# Reviewing a minibinder for the transcription elongation factor GreA/GreB

The surface covered in this run, on the bacterial transcription elongation factor GreA/GreB, is assembled from several strands, short helical stretches and the loops between them. It mixes aromatic and aliphatic side chains with acidic and small polar ones. The binder was a 63-residue miniprotein with three helices.

Target sequence: MSIKPKIMISSLDAERLEILLETLSQNAFPGRDDLEAELARAEVVDPEEIPPTVVTMNSTVRFRVESSAEEFCLTLVYPKDVDTSGEKISILAPVGSALLGLAQGDEIEWPKPGGGVLRVRIVEVTYQPERSGEYYR

Starting binder: SQLRRLWKIIRVYGGFLTKEELDLYFKAIKKAYEEAKGKDTEEYKEAKRIYEKAKKIYEKYMQ

Predicted starting complex, target first:
Amino acid sequence: MSIKPKIMISSLDAERLEILLETLSQNAFPGRDDLEAELARAEVVDPEEIPPTVVTMNSTVRFRVESSAEEFCLTLVYPKDVDTSGEKISILAPVGSALLGLAQGDEIEWPKPGGGVLRVRIVEVTYQPERSGEYYR
Amino acid sequence: SQLRRLWKIIRVYGGFLTKEELDLYFKAIKKAYEEAKGKDTEEYKEAKRIYEKAKKIYEKYMQ
Repeated sequence: MSIKPKIMISSLDAERLEILLETLSQNAFPGRDDLEAELARAEVVDPEEIPPTVVTMNSTVRFRVESSAEEFCLTLVYPKDVDTSGEKISILAPVGSALLGLAQGDEIEWPKPGGGVLRVRIVEVTYQPERSGEYYR
Repeated sequence: SQLRRLWKIIRVYGGFLTKEELDLYFKAIKKAYEEAKGKDTEEYKEAKRIYEKAKKIYEKYMQ
């Protein structure tokens, strides 16, 4: 019954994501409608005003999957920056889009394709471009 | 290692990747497996095990 809180995103990320979505077909990836809905209701702020604990584009996030007790440390990237290092996750992937705008300590439940729930907790934002002044990565 | 990091992502998030990412990651795992042939027996055994498990996940979600 509760309304999900708005995510917070920088004006730079909002602009870049809008342009990205304009270049993709309506069915380019499975979570498109959900991502667009979150962006449409998001609180947009200047990059300098984003709290350092919030996941932004190009942030490196340490998070834990509760079911496996395993931790991941991945960088949330635009599609052009995906590689095979095993250290990146795309904003277009459902897991990637779910991370955007969460903060340290936040937990999210994500429905699995085959049923059940994937529960993820944000442990730490270990790198945030806005904190380091790298606004145009 | 790259192989173990990619396997970890596929194992946990295989159903939560785009098809393009899953394809990219699986092909990197396959390449690592092929390159492990003729190397240390333990390295090859692990690469083979990972490849075979990742292949099942790949086939499940690439349909």

Every structure and every change in binding described here came from computation, and none from measurement. A script chose the replacements, all of them in the binder. Each trial was built on and compared with the working design, the best sequence up to that point. Initially this was the starting binder, which could not be placed on the target with confidence.

## Trial 1: L6I and Y13Q

Two residues of the binder's first helix were replaced, L6 by its branched isomer and Y13 by a smaller polar amide. Neither had known contacts. The variant was predicted to bind worse and was dropped. Its position was also uncertain, so no structural explanation was available.

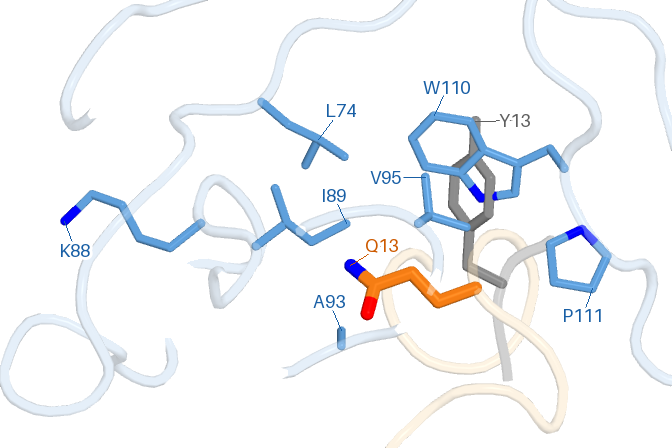
Y13Q with target L74, K88, I89, A93, V95, W110 and P111; in the close-ups, the old side chain is gray, the new one orange and the target's residues blue. These views use one predicted model apiece and draw its polar contacts as dashes; the text counts only contacts that most of the models share.

## Trial 2: Q2R

Q2, at the start of the first helix and without established partners, became a positively charged arginine. The prediction was essentially unchanged. The binder still had no dependable placement, and the starting sequence remained the working design.

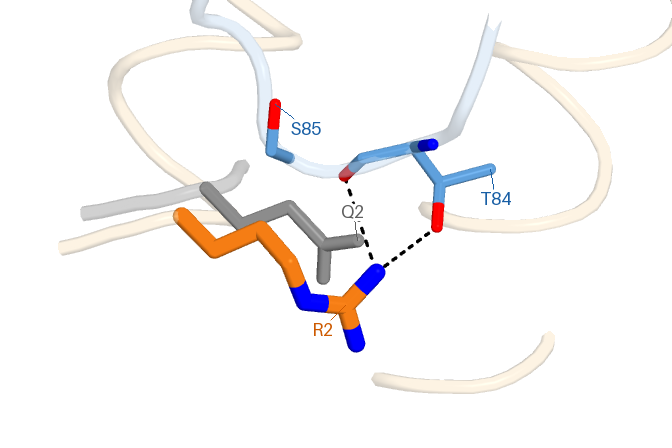
Q2R with target T84 and S85.

## Trial 3: Q2F

The same glutamine became an aromatic phenylalanine. This variant came out behind in the prediction and was set aside. With both poses unreliable, the loss could not be traced to any contact.

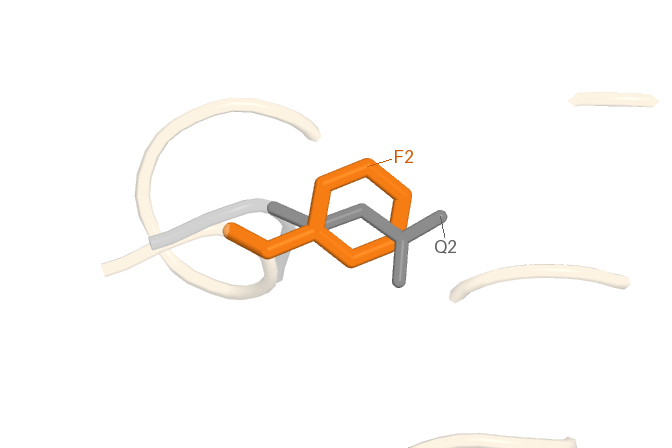
Q2F, with the old binder laid onto the new pose and no target residue near enough to draw.

## Trial 4: Q2R and Y25F

Q2R was paired with removal of the hydroxyl from Y25, in the binder's second helix. Neither original residue had a reliable contact. The modelled interaction got stronger, and both replacements entered the working design.

The binder now took up a defined position. R2 lay against target T84 and S85 and hydrogen-bonded to the side chain and backbone of T84, while F25 rested on target V82. Since Q2R alone had made no difference, Y25F was implicated, by itself or in concert with the arginine. A plain ring may suit the nonpolar valine better than one carrying a hydroxyl.

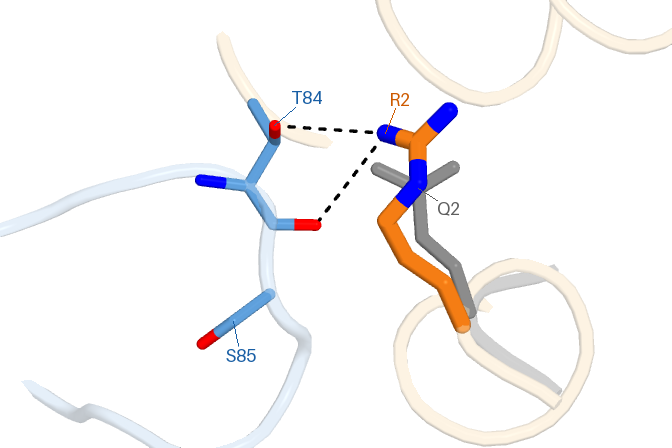
Q2R with target T84 and S85.

## Trial 5: F16Y and K27N

Binder F16, in the loop after the first helix, lay among target P94, V95, W110, P111, K112, P113 and L118, with a backbone-to-backbone hydrogen bond to V95. K27, in the second helix, had no lasting contact. The pair F16Y and K27N was predicted to bind better and was carried forward.

Y16 kept the bond to V95 and the packing against V95, W110, K112 and L118, and added a hydrogen bond to the target's P111 backbone. N27 stayed clear of the interface. The new bond was a plausible source of the gain, but the replacements were not tested separately.

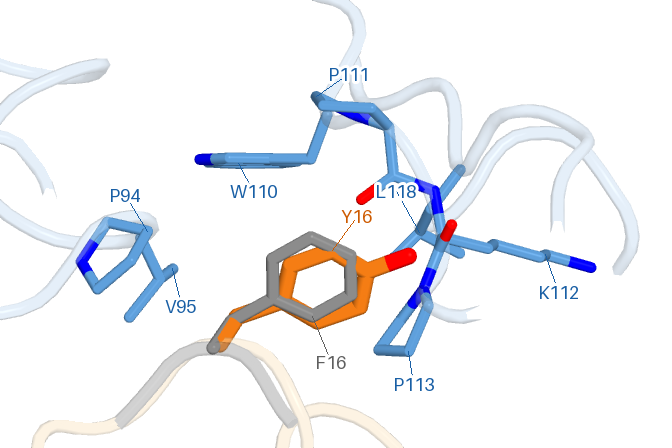
F16Y with target P94, V95, W110, P111, K112, P113 and L118.

## Trial 6: R2Y and R11L

Two arginines of the first helix became uncharged residues. R2 had engaged target T84 and S85, and R11 had formed a salt bridge with target E70. The variant fell far behind in the prediction and was discarded. It could no longer be placed reliably. Leucine cannot pair with a glutamate, which may have mattered, though the tyrosine could also have contributed.

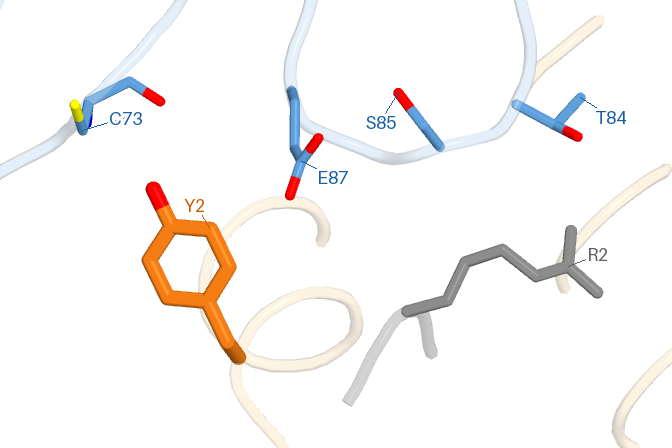
R2Y with target C73, T84, S85 and E87, the variant laid onto the earlier design's pose.

## Trial 7: E21T

Binder E21, in the second helix, lay against target S90 and hydrogen-bonded to its backbone. Threonine here was predicted to destabilize the complex greatly, and E21 stayed. The variant had no trustworthy pose. A short, branched side chain probably could not reach the backbone as glutamate had, and it is also less comfortable in a helix.

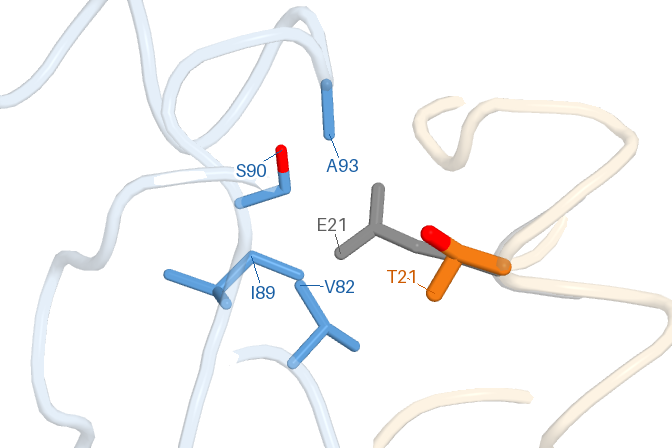
E21T with target V82, I89, S90 and A93.

## Trial 8: L6K

L6, in the binder's first helix, sat against T84 and G86 in a target loop. With lysine in its place, the modelled interaction got much weaker, and the change was rejected. The binding position became uncertain. Glycine leaves the backbone open to close packing, and a charged, flexible side chain was probably a poor substitute for leucine in that snug spot.

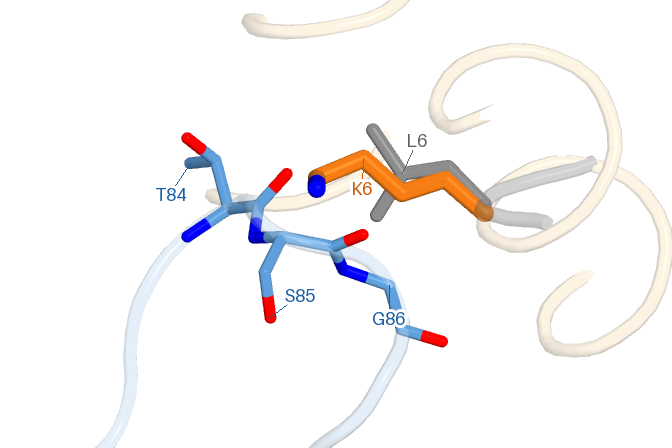
L6K with target T84, S85 and G86, the variant laid onto the earlier design's pose.

## Trial 9: R2L and R5T

Both arginines faced that same target loop. R2 met T84 and S85, while R5 bonded to the S85 backbone, lay along G86 and E87, and formed a salt bridge with E87. The variant was predicted to bind far worse and was not kept. No clear placement emerged. Threonine lacks the reach and charge to do R5's work, although its effect was inseparable from that of R2L.

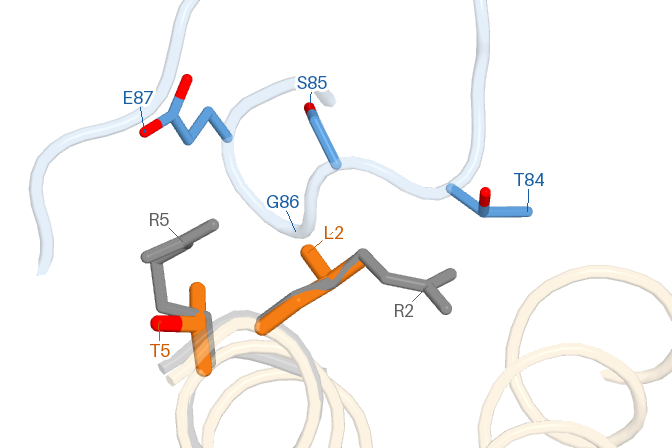
R5T and R2L with target T84, S85, G86 and E87, the variant laid onto the earlier design's pose.

## Trial 10: Y13L

Binder Y13, late in the first helix, reached into a hydrophobic cluster of target F63, F72, V95, W110 and L118. Leucine here came out far ahead in the prediction and joined the working design.

L13 itself touched only F72 and V95, but binder I9 gained contact with target F72, and binder V12 with target E70. The tyrosine may have propped the helix away from the surface, with a smaller nonpolar residue letting its neighbours settle in. A residue that touches more of the target does not necessarily fit better.

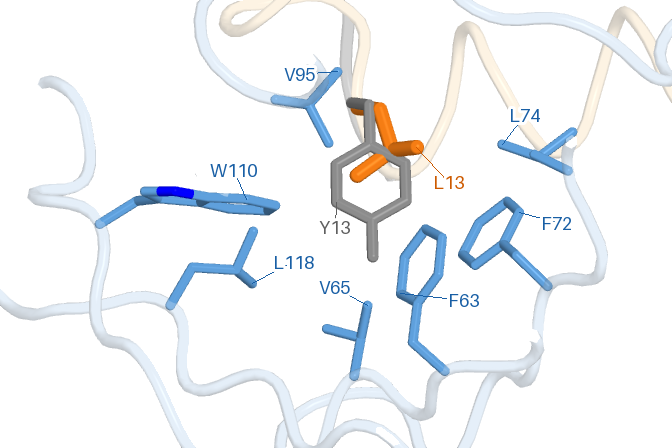
Y13L with target F63, V65, F72, L74, V95, W110 and L118.

## Trial 11: R5K and L17Y

Binder R5 held target S85, G86 and E87, while L17, in the binder's loop, leaned on target I89. Lysine and tyrosine at these positions weakened the modelled interaction, so neither was retained.

K5 preserved the salt bridge with E87 but lost the bond to the S85 backbone. Y17 still met I89 and bonded to the target's K88 backbone, while binder F25 lost target V82. Charge alone may not have been enough at position 5, or the larger ring may have shifted the second helix.

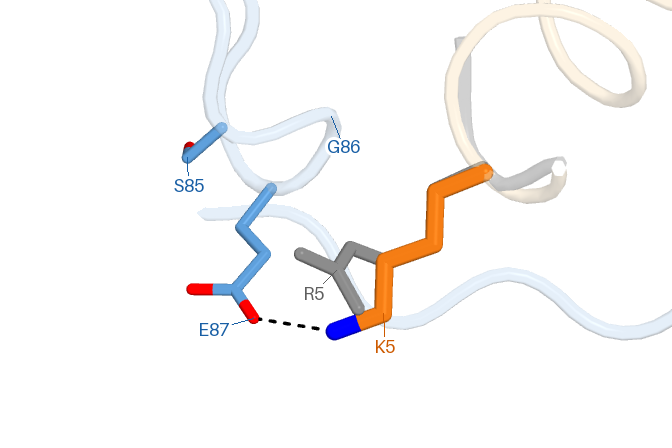
R5K with target S85, G86 and E87.

## Trial 12: K8R and T18P

K8, in the first helix, lay across target E70 and F72 and bonded to the E71 backbone. T18, in the binder's loop, touched target L92 and A93. The variant was predicted to bind worse and was abandoned.

R8 added a salt bridge with E70, and P18 kept the threonine's partners. Elsewhere, binder I9 left target F72 and binder Y16 lost its backbone bond to target V95. Binder E21 moved its bond from the backbone of target S90 to the side chain and picked up target V82. Proline's rigid backbone may have distorted the loop.

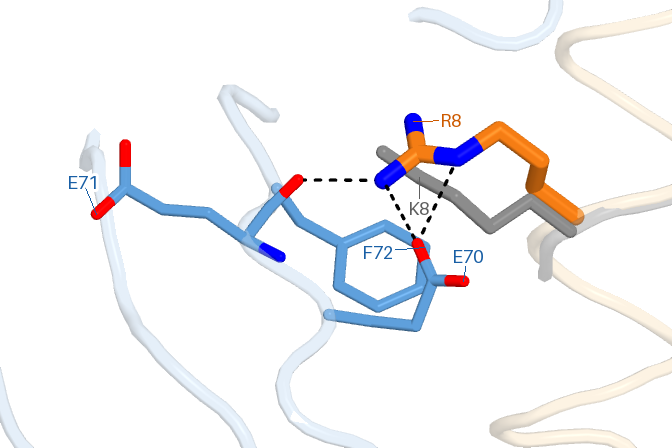
K8R with target E70, E71 and F72.

## Trial 13: R2P and Y16L

Binder R2 was bonded to target T84, and Y16 to the backbones of target V95 and P111. Replacing them with proline and leucine left predicted binding about level, and the working design stood.

P2 only grazed T84 and S85. L16 lost the P111 bond but kept the one to V95, nestling among target P94, V95, K112 and L118. Unless the effects cancelled, neither the arginine's bond nor the tyrosine's hydroxyl was essential.

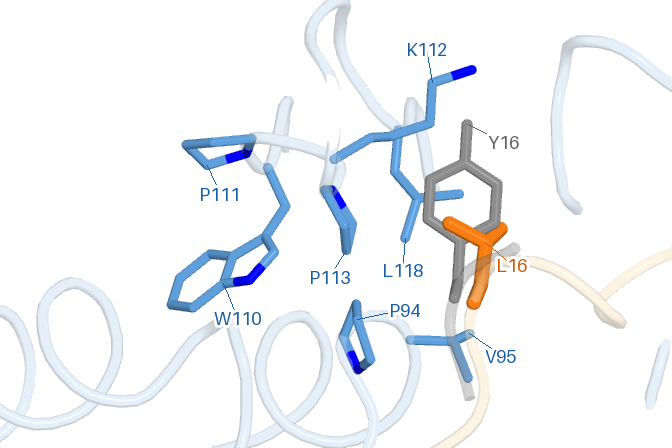
Y16L with target P94, V95, W110, P111, K112, P113 and L118.

## Trial 14: L17F and I50L

Binder L17 touched target I89, whereas I50, in the third helix, made no consistent contact. Together the replacements were predicted to destabilize the complex severely, and both were dropped.

F17 still met I89 and L50 remained off the interface, but binder E21 lost its packing against target S90, and F25 against target V82. As in trial 11, a ring at position 17 may have displaced the second helix, though an effect of I50L on the fold was also possible.

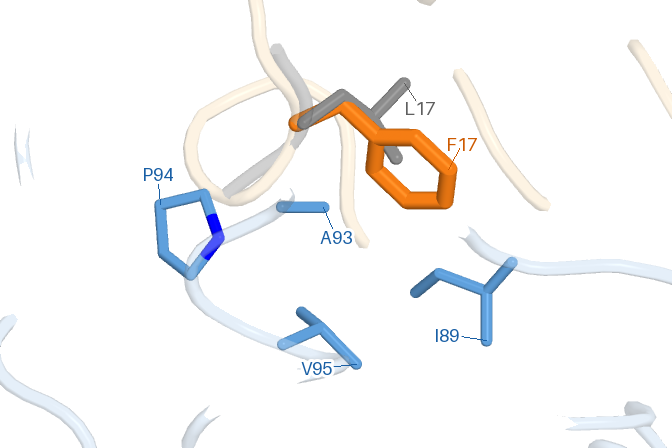
L17F with target I89, A93, P94 and V95.

## Trial 15: L6G and L24Y

Binder L6 covered target T84 and G86, and L24, from the second helix, covered target D83 and T84. This variant came out far behind in the prediction and went no further. Its placement was unresolved. Glycine would remove packing and loosen the helix, while tyrosine might crowd the target loop, so either could have been responsible.

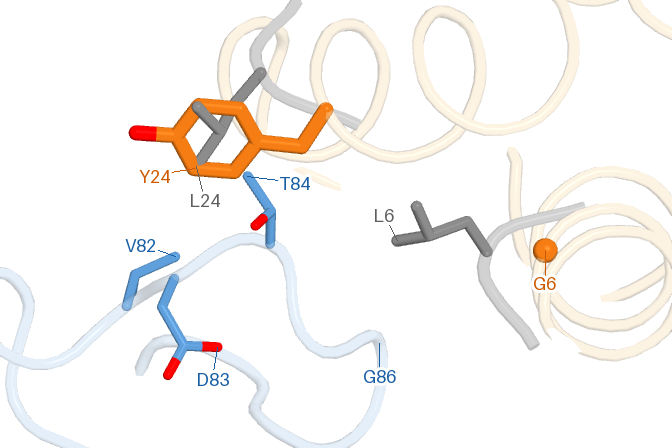
L24Y and L6G with target V82, D83, T84 and G86.

## Trial 16: R2D and K8R

The charge of binder R2, beside target T84 and S85, was reversed, and K8, across target E70 to F72, became arginine. The modelled interaction held roughly steady, so the working design was unchanged.

D2 touched only S85, while R8 formed a salt bridge with E70 and kept the E71 and F72 contacts. The effects might have offset each other, but the result made T18P the likelier source of the loss in trial 12.

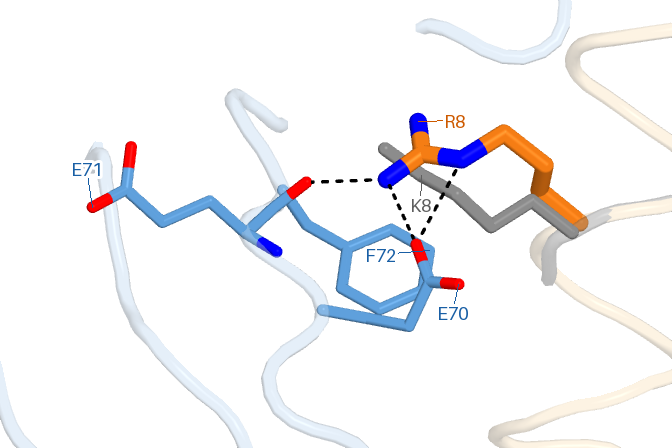
K8R with target E70, E71 and F72.

## Trial 17: R2Q and T18R

Binder R2, bonded to target T84, reverted to glutamine, and T18, against target L92 and A93, became arginine. The variant came out about even in the prediction and was not adopted.

Q2 hydrogen-bonded to the side chain and backbone of T84. R18 stretched to target F29 and L92, and binder E21 bonded to the side chain of target S90 instead of its backbone. Position 18 apparently had room for a long, flexible residue.

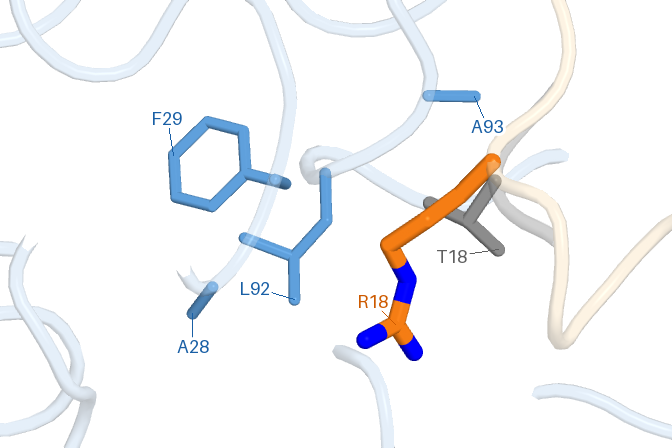
T18R with target A28, F29, L92 and A93.

## Trial 18: R5M and L17F

Binder R5, paired with target E87 and bonded to the S85 backbone, became methionine, and L17, on target I89, became phenylalanine. Predicted binding was much worse, and the variant was rejected.

M5 lay along G86 and E87 without either polar interaction, while F17 touched I89 and target A93. Both positions had featured in earlier losses, and the blame could not be divided.

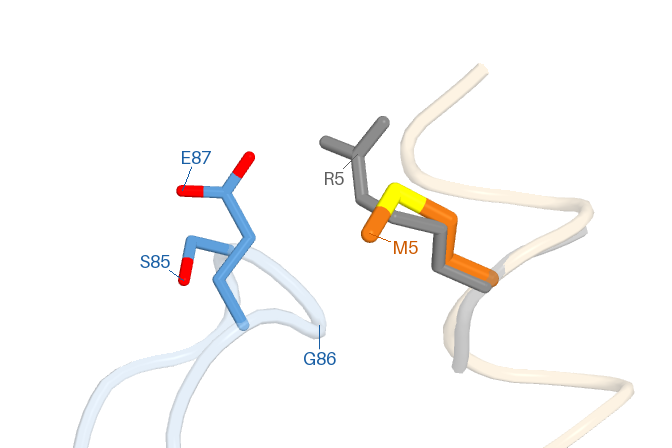
R5M with target S85, G86 and E87.

## Trial 19: L13A and E21D

Two binder side chains were shortened: L13, against target F72 and V95, and E21, bonded to the target's S90 backbone. The modelled interaction got weaker, and the working design was kept.

A13 merely brushed target W110, and D21 made only glancing contact with target V82 and S90, without the hydrogen bond. Alanine probably underfilled the hydrophobic site, and aspartate probably fell short of the backbone.

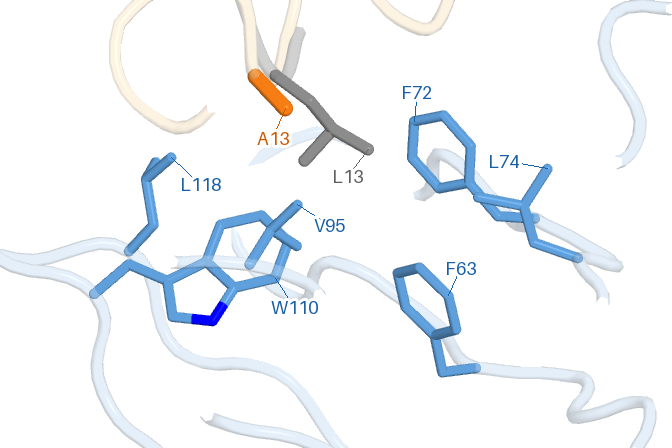
L13A with target F63, F72, L74, V95, W110 and L118.

## The final design

The best design was the one from trial 10, carrying Q2R, Y13L, F16Y, Y25F and K27N. It was predicted to bind far better than the start, with a confidently modelled interface.

Final binder: SRLRRLWKIIRVLGGYLTKEELDLFFNAIKKAYEEAKGKDTEEYKEAKRIYEKAKKIYEKYMQ

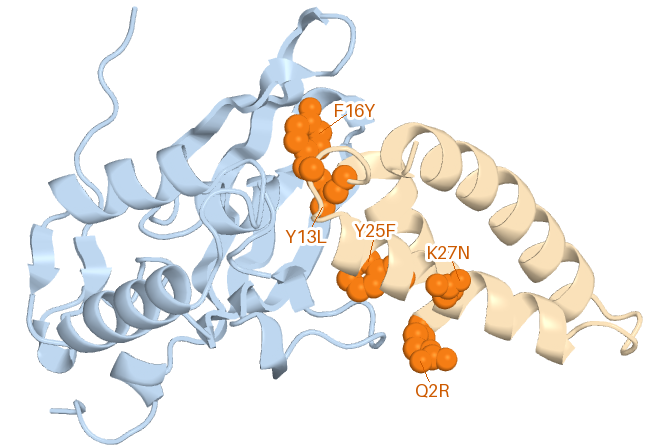
The final complex, with the target pale blue, the binder pale orange and side chains that differ from the start as orange spheres.

## What this target wants from a binder

The predictions favored a medium-sized hydrophobic residue at binder position 13, against target F72 and V95, with I9 and V12 seated alongside. Leucine clearly beat tyrosine, and variants containing alanine or glutamine fell behind. Position 16 accepted an aromatic residue or leucine, with its backbone bonded to target V95.

Along the target loop from V82 to E87, the predictions favored leucine at binder position 6, phenylalanine at 25 and, less certainly, leucine at 24. They also favored long polar side chains: binder E21 reaching target S90, R5 pairing with target E87, and K8 and R11 facing target E70. The case for R5 and R11 rested on paired replacements. Binder position 2 tolerated several residues, though variants with large hydrophobic ones there did worse.

The clearest things to avoid, by prediction, were lysine at binder position 6 and a shortened side chain at 21. Aromatic rings at 17, proline at 18 and removal of either salt-bridging arginine also accompanied predicted losses, although none was tested alone.